Interviewer: The target is the nucleotidyl transferase AbiEii toxin of a type IV toxin-antitoxin system from Bacillota: MFNTLSQIGQSFDEEHILWGVGASIMLNHYGLADKPNDIDILVGIDDIKKVDAILKSVGEKKIYEKTDTYSTEYFYEYVINDFDVDVMAGFKINYCDGIFEYIFDKDSISEMKIINGVQIPLTSLEDWYVIYQLIPNREAKVEIIENYLLLNGIKNPNLLERLLKANLPKRVRENIIKILSNRR

The starting minibinder is: SPFTPEEEATKRRLEARLEELKERVKAGGLSPKNPLAYYQRLYRLKKAVETGNGAAFATLLREVEAILRQ

The two are predicted to dock like this:
Amino acid sequence: MFNTLSQIGQSFDEEHILWGVGASIMLNHYGLADKPNDIDILVGIDDIKKVDAILKSVGEKKIYEKTDTYSTEYFYEYVINDFDVDVMAGFKINYCDGIFEYIFDKDSISEMKIINGVQIPLTSLEDWYVIYQLIPNREAKVEIIENYLLLNGIKNPNLLERLLKANLPKRVRENIIKILSNRR
Amino acid sequence: SPFTPEEEATKRRLEARLEELKERVKAGGLSPKNPLAYYQRLYRLKKAVETGNGAAFATLLREVEAILRQ
């Protein structure tokens, strides 16, 4: 899986694509998930056509079946070297009373991980703390990230502050405030 | 309230013990060698508090303390 990820990263770097890796790969980097089986990638909307061309050249694009959970502008799925690769641009999550829009830009990149000599940009625990609260059946991941941040400190307080300006359920907003208040 | 006063008192005791554990780990500057195992048990400890399950809490607490000694 990591050989496939670094191959993708090399191609994206050559085309100057703004991208970030999230979910299980990012969690695995912090020791908060075992054996990631999927590659979850965020890209800027302006790069989606380049990304699609690159990924179709090295794998197979799947037929995407829309769900009620997401209003994401571009949600593309691929199989590359037998690994599932999801690509999201304009990432949006539907919740009971609204739609959350995830801002993906250079500030969304929290760390660079070197894999096979390639810099792999990782998104943040702070962003995924909020994202997972909006996806059904992710309570354990939410609590694991929360406890990690409370013990080890918030790395990206500016991202939590930016998330507070987004359209979010009241309970999620309160959880962000709690984390920011308890960063002793 | 779906819980009796006795059940609520049990939950408060377990919650205090869980918060004490988290503060002890933070104050001791501990970095668990097996972070996933530690944080998964913390989640399960919280679930035991929410249900007032003292037996599950005690078992999980012993597991967490063993993880922290590694």

Designer: Every gain, loss or lack of change described here, like every structure, is computed rather than measured.

Interviewer: What happens with threonine in place of the binder's Leu30 and histidine in place of Tyr43?

Designer: The pair is predicted to impair binding severely, leaving no reliable pose. Leu30, in a loop, only grazes target Leu151, while Tyr43, on helix 2, rests against target Glu139, Ala140 and Glu143. Histidine's smaller ring may cover that patch poorly.

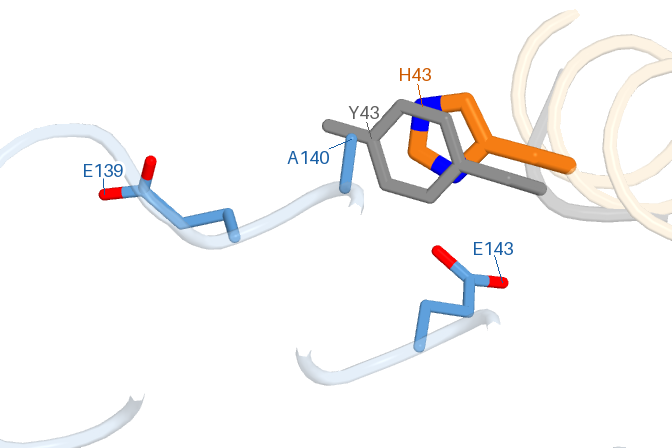
Histidine in place of Tyr43 near target Glu139, Ala140 and Glu143, with the old side chain gray, the new orange and target residues blue. Only one of the repeated predictions is pictured each time, with dashes for its possible hydrogen bonds; the text follows the consensus of the predictions, so the two can differ.

Interviewer: And glutamate in place of Pro32, isoleucine in place of Leu36 and arginine in place of Tyr39?

Designer: These are predicted to impair binding greatly, with no dependable placement. Pro32, in the loop, contributes little contact. On helix 2, Leu36 lies against target Leu32, Ala33 and Asp34, and Tyr39 against target Leu32, Ile144, Asn147 and Tyr148. Arginine may be a poor match for that largely nonpolar site.

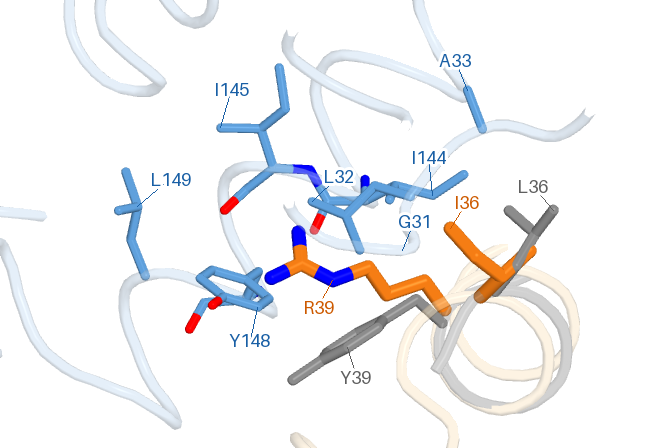
Arginine in place of Tyr39 and isoleucine in place of Leu36, overlaid on the earlier pose near target Leu32, Ile144 and Tyr148.

Interviewer: How about aspartate in place of Glu23, arginine in place of Lys26 and proline in place of Leu36?

Designer: That variant is predicted to impair binding sharply, and its position is unresolved. On helix 1, Glu23 has no lasting contact and Lys26 leans on target Leu151. Leu36 forms a backbone hydrogen bond with target Gly31, which proline, lacking an amide hydrogen, might disrupt.

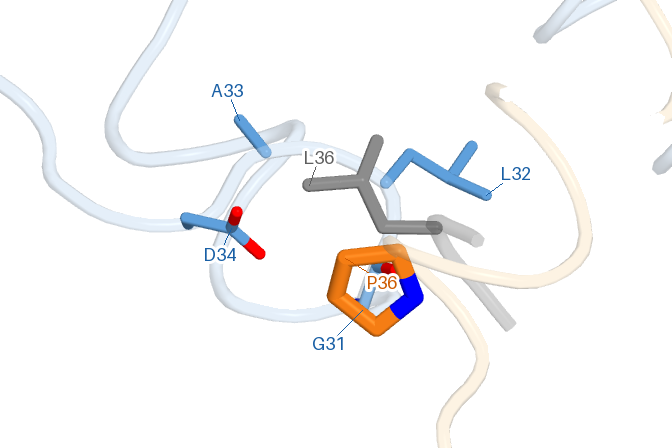
Proline in place of Leu36 beside target Gly31, Leu32, Ala33 and Asp34.

Interviewer: What about lysine in place of Pro32, arginine in place of Pro35 and phenylalanine in place of Tyr39?

Designer: Predicted binding is essentially unchanged, so the starting design remains the template, the running best that receives each new mutation. Phenylalanine keeps the ring's packing but loses tyrosine's hydrogen bond to target Asn152. Lys32 and Arg35, on helix 2, bond to the backbones of target His29 and Tyr30, respectively, perhaps offsetting that loss.

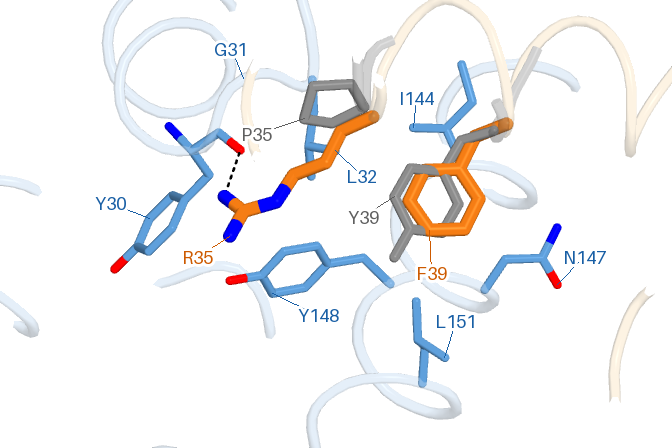
Phenylalanine in place of Tyr39 and arginine in place of Pro35, near target Tyr30, Leu32 and Tyr148.

Interviewer: Suppose we put alanine in place of Glu23 and glycine in place of Tyr39?

Designer: This is predicted to improve binding and becomes the template. Ala23 has no stable contact, and Gly39 merely brushes target Ile144 and Asn147. Elsewhere, Pro32 settles on target Leu151, Pro35 on target Leu32, and Lys26 trades target Leu151 for a hydrogen bond to the backbone of target Asn182. That rearrangement may compensate for the missing ring.

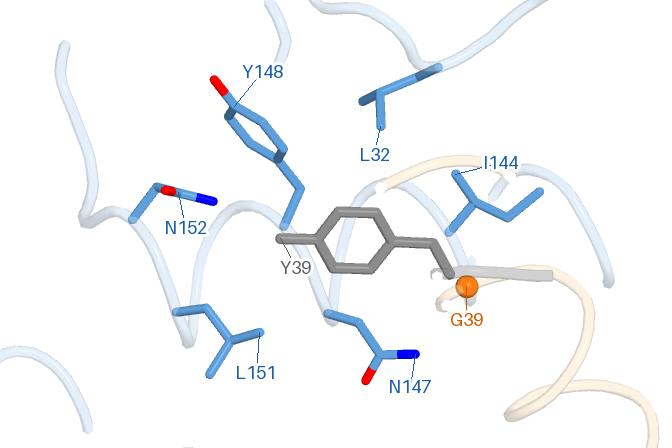
Glycine in place of Tyr39 facing target Leu32, Ile144, Asn147 and Tyr148.

Interviewer: What comes of arginine in place of Lys26, glutamate in place of Tyr38 and isoleucine in place of Lys46?

Designer: Together they are predicted to impair binding heavily, and no convincing complex emerges. On helix 2, Tyr38 now covers target Leu151, and Lys46 forms a salt bridge with target Glu143. Glutamate would put charge against a greasy side chain, and isoleucine cannot pair with an acid. Arg26 could also contribute.

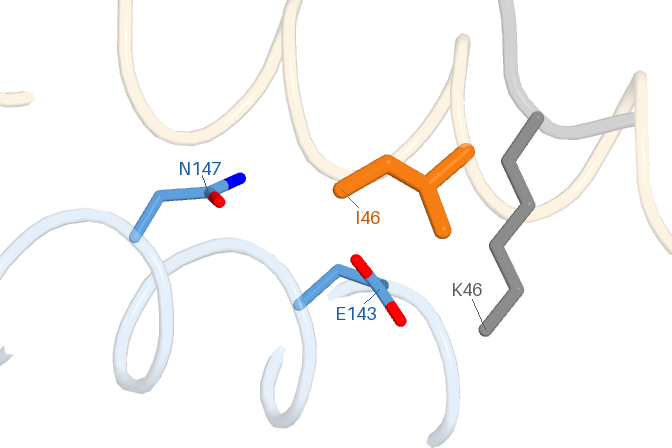
Isoleucine in place of Lys46, overlaid on the earlier pose near target Glu143 and Asn147.

Interviewer: And lysine in place of Leu36 with phenylalanine in place of Lys46?

Designer: These too are predicted to impair binding severely, without a trustworthy pose. Lysine puts charge where leucine packs against the target's Leu32 loop, and phenylalanine forfeits the salt bridge to target Glu143. Either could be responsible.

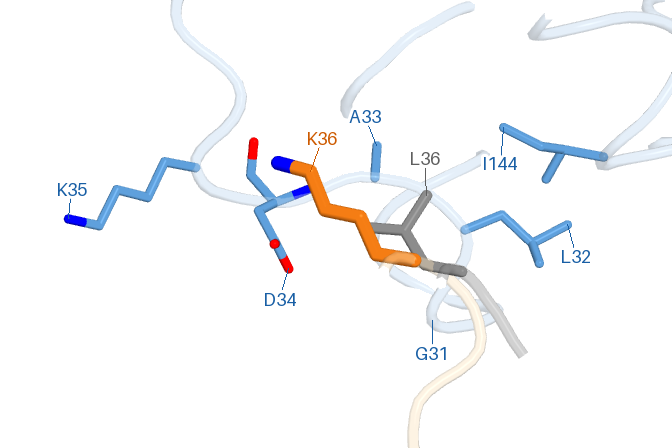
Lysine in place of Leu36, overlaid on the earlier pose near target Leu32, Ala33 and Asp34.

Interviewer: How does methionine in place of Leu30 fare with glutamate in place of Gln40?

Designer: The combination is predicted to improve binding, and both mutations enter the template. Methionine, like leucine, only skims target Leu151. On helix 2, Glu40 lies more closely against target Ile144 than glutamine does, presumably through its carbon stem. That is a thin explanation, and neither mutation can be credited alone.

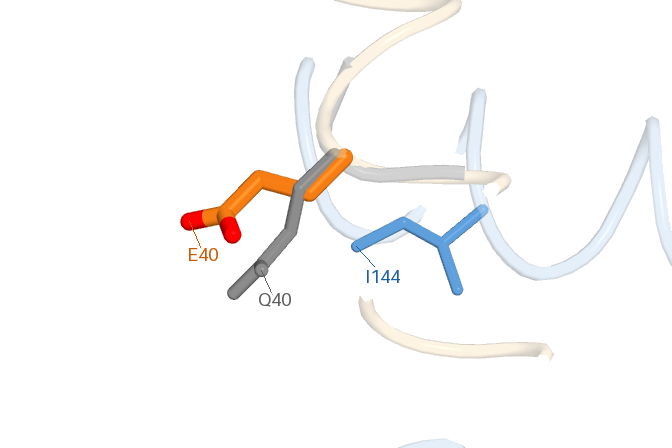
Glutamate in place of Gln40 beside target Ile144.

Interviewer: What about leucine in place of Met30 and tyrosine in place of Gly39?

Designer: These reversions are predicted to impair binding, so the template stays. Tyrosine regains its packing and its bond to target Asn152, while Lys26 switches from target Asn182 to Leu150 and Leu151. However, binder Ser31 loses a hydrogen bond to target Asn152, and Pro32 leaves target Leu151. The returning ring may displace useful loop contacts.

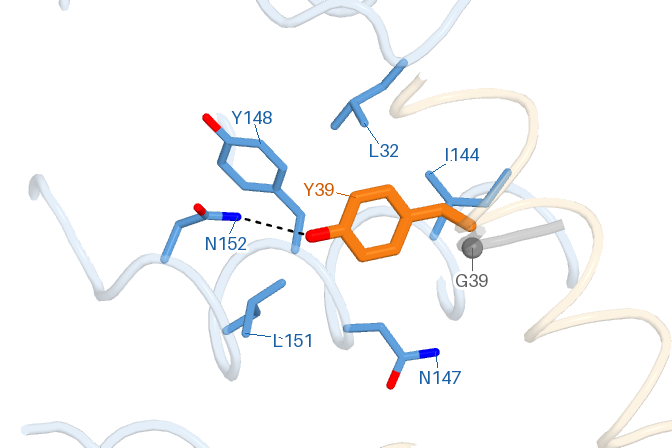
Tyrosine in place of Gly39 among target Leu32, Ile144, Tyr148 and Asn152.

Interviewer: And leucine in place of Met30, tyrosine in place of Gly39 and alanine in place of Pro32?

Designer: This set is predicted to improve binding and becomes the template. Only Ala32 separates it from the previous variant, so that mutation makes the difference, despite having no persistent target contact. Leu30 and Tyr39 now both press on target Leu151. Removing the rigid proline may let the loop accommodate the ring.

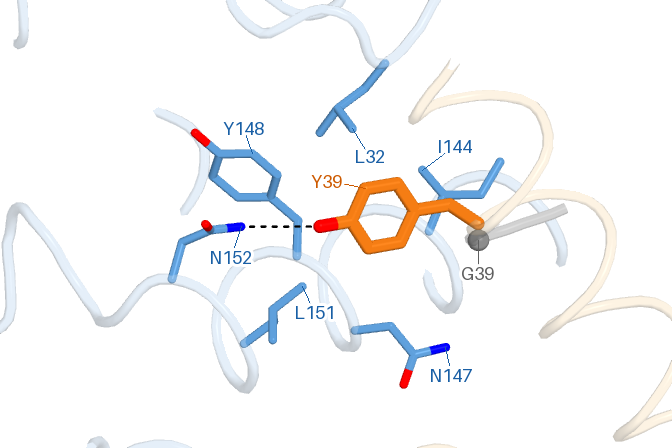
Tyrosine in place of Gly39 near target Ile144, Tyr148, Leu151 and Asn152.

Interviewer: What follows from leucine in place of Lys26 and lysine in place of Tyr39?

Designer: They are predicted to impair binding greatly, leaving the pose uncertain. Leucine cannot make Lys26's hydrogen bond to the backbone of target Leu150, and Lys39 would bring charge into the ring's mostly nonpolar site.

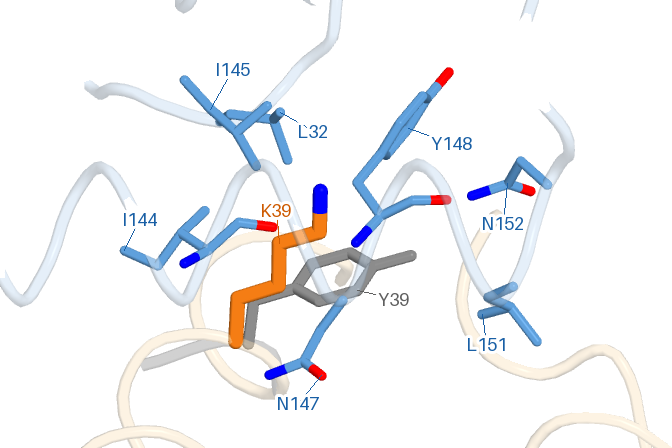
Lysine in place of Tyr39, overlaid on the earlier pose near target Leu32, Ile144 and Tyr148.

Interviewer: How about arginine in place of Lys22, isoleucine in place of Tyr39 and arginine in place of Lys46?

Designer: The trio is predicted to impair binding sharply, with no credible placement. Lys22, on helix 1, hardly reaches target Asn147. Branched isoleucine may fit Tyr39's site badly, and arginine keeps Lys46's charge but changes its geometry. Their effects cannot be separated.

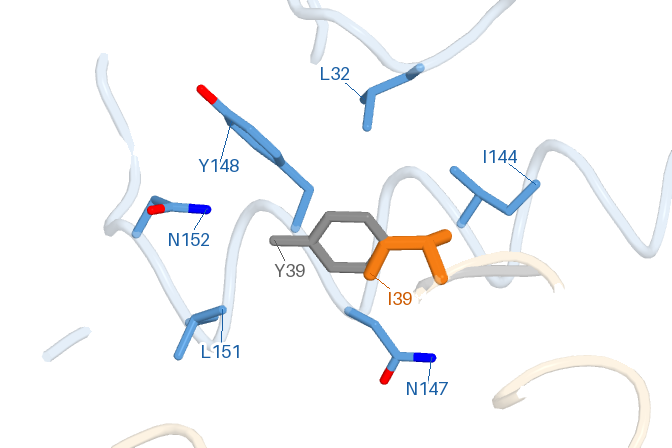
Isoleucine in place of Tyr39, overlaid on the earlier pose near target Ile144, Asn147 and Tyr148.

Interviewer: And tyrosine in place of Lys26 with aspartate in place of Leu42?

Designer: This variant is predicted to impair binding heavily and finds no reliable pose. A bulky ring replaces the lysine that reaches target Leu150 and Leu151. Leu42, on helix 2, sits against target Asn147, where burying an aspartate could be costly.

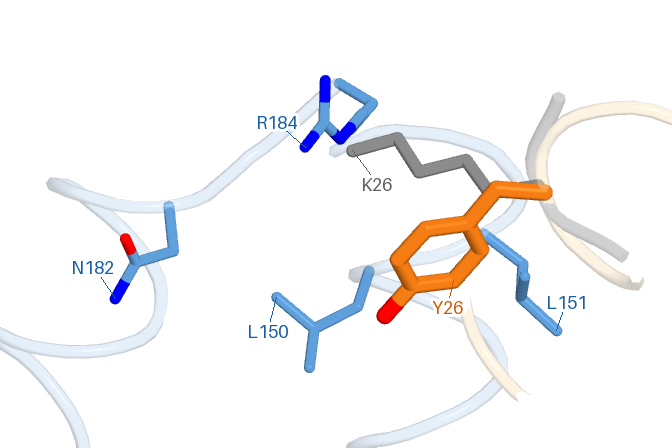
Tyrosine in place of Lys26 near target Leu150, Leu151 and Asn182.

Interviewer: What about isoleucine in place of Leu42 and histidine in place of Tyr43?

Designer: They are predicted to impair binding greatly, although a pose survives. Isoleucine still meets target Asn147. Histidine gains a hydrogen bond to target Glu143 but gives up target Glu139, and Lys26 loses its bond to target Leu150. These modest changes do not fully explain the drop.

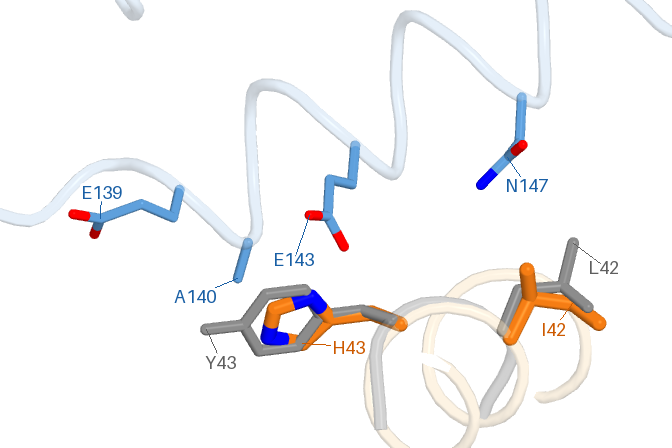
Histidine in place of Tyr43 and isoleucine in place of Leu42, near target Glu139, Glu143 and Asn147.

Interviewer: Suppose we use arginine in place of Pro2, glutamate in place of Ala23 and aspartate in place of Asn53?

Designer: They are predicted to leave binding about the same, and the template is kept. Neither the two loop positions nor position 23 holds a target contact before or after, which probably explains the tolerance.

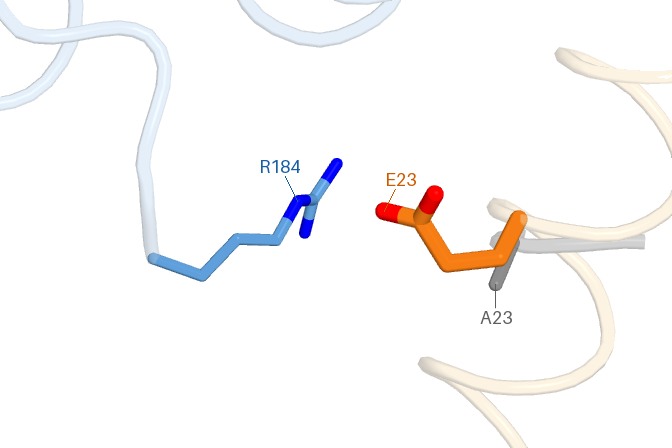
Glutamate in place of Ala23, shown with target Arg184.

Interviewer: And aspartate in place of Lys26, phenylalanine in place of Tyr39 and arginine in place of Leu42?

Designer: These are predicted to impair binding severely, with no dependable pose. Aspartate cannot donate Lys26's hydrogen bond, and arginine may crowd target Asn147. Phenylalanine is tolerated in an earlier variant, making those two the likelier causes.

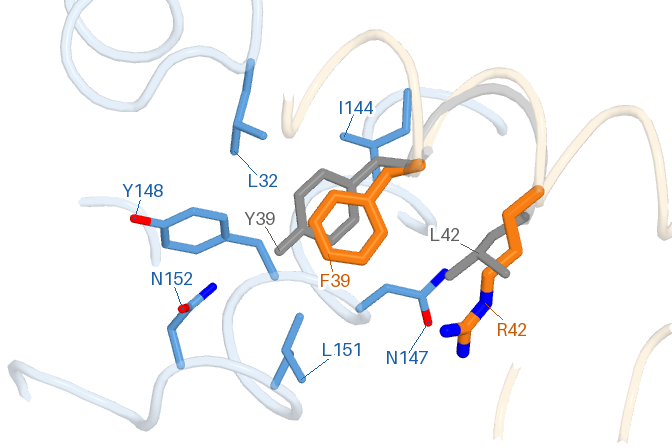
Phenylalanine in place of Tyr39 and arginine in place of Leu42, near target Ile144, Asn147 and Tyr148.

Interviewer: Which design comes out best?

Designer: The template with alanine in place of Glu23, alanine in place of Pro32 and glutamate in place of Gln40. It is predicted to improve binding greatly over the start, with a confidently modelled interface: SPFTPEEEATKRRLEARLEELKARVKAGGLSAKNPLAYYERLYRLKKAVETGNGAAFATLLREVEAILRQ

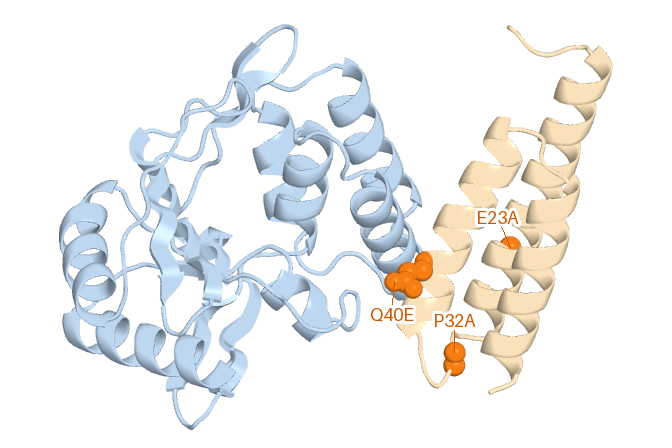
The final complex, with the target pale blue, the binder pale orange and side chains differing from the start as orange spheres.

Interviewer: What does this target want from a binder?

Designer: The predictions favor nonpolar cover for target Leu151 from binder Val25, Leu30 and the stem of Lys26, whose amine bonds to the backbone of target Leu150. Along helix 2, they favor Leu36 against the target's Leu32 loop, Leu42 against target Asn147, Tyr43 across target Glu139, Ala140 and Glu143, and Lys46 paired with that last acid. Tyr39 fills the site around target Ile144 and Tyr148, and does better with alanine than proline at binder position 32, though glycine at 39 also works with different contacts.

They disfavor charge at binder positions 36, 39 and 42, histidine at 43, and replacing Lys26 or Lys46. Each of those warnings comes from combined mutations, so individual blame remains uncertain.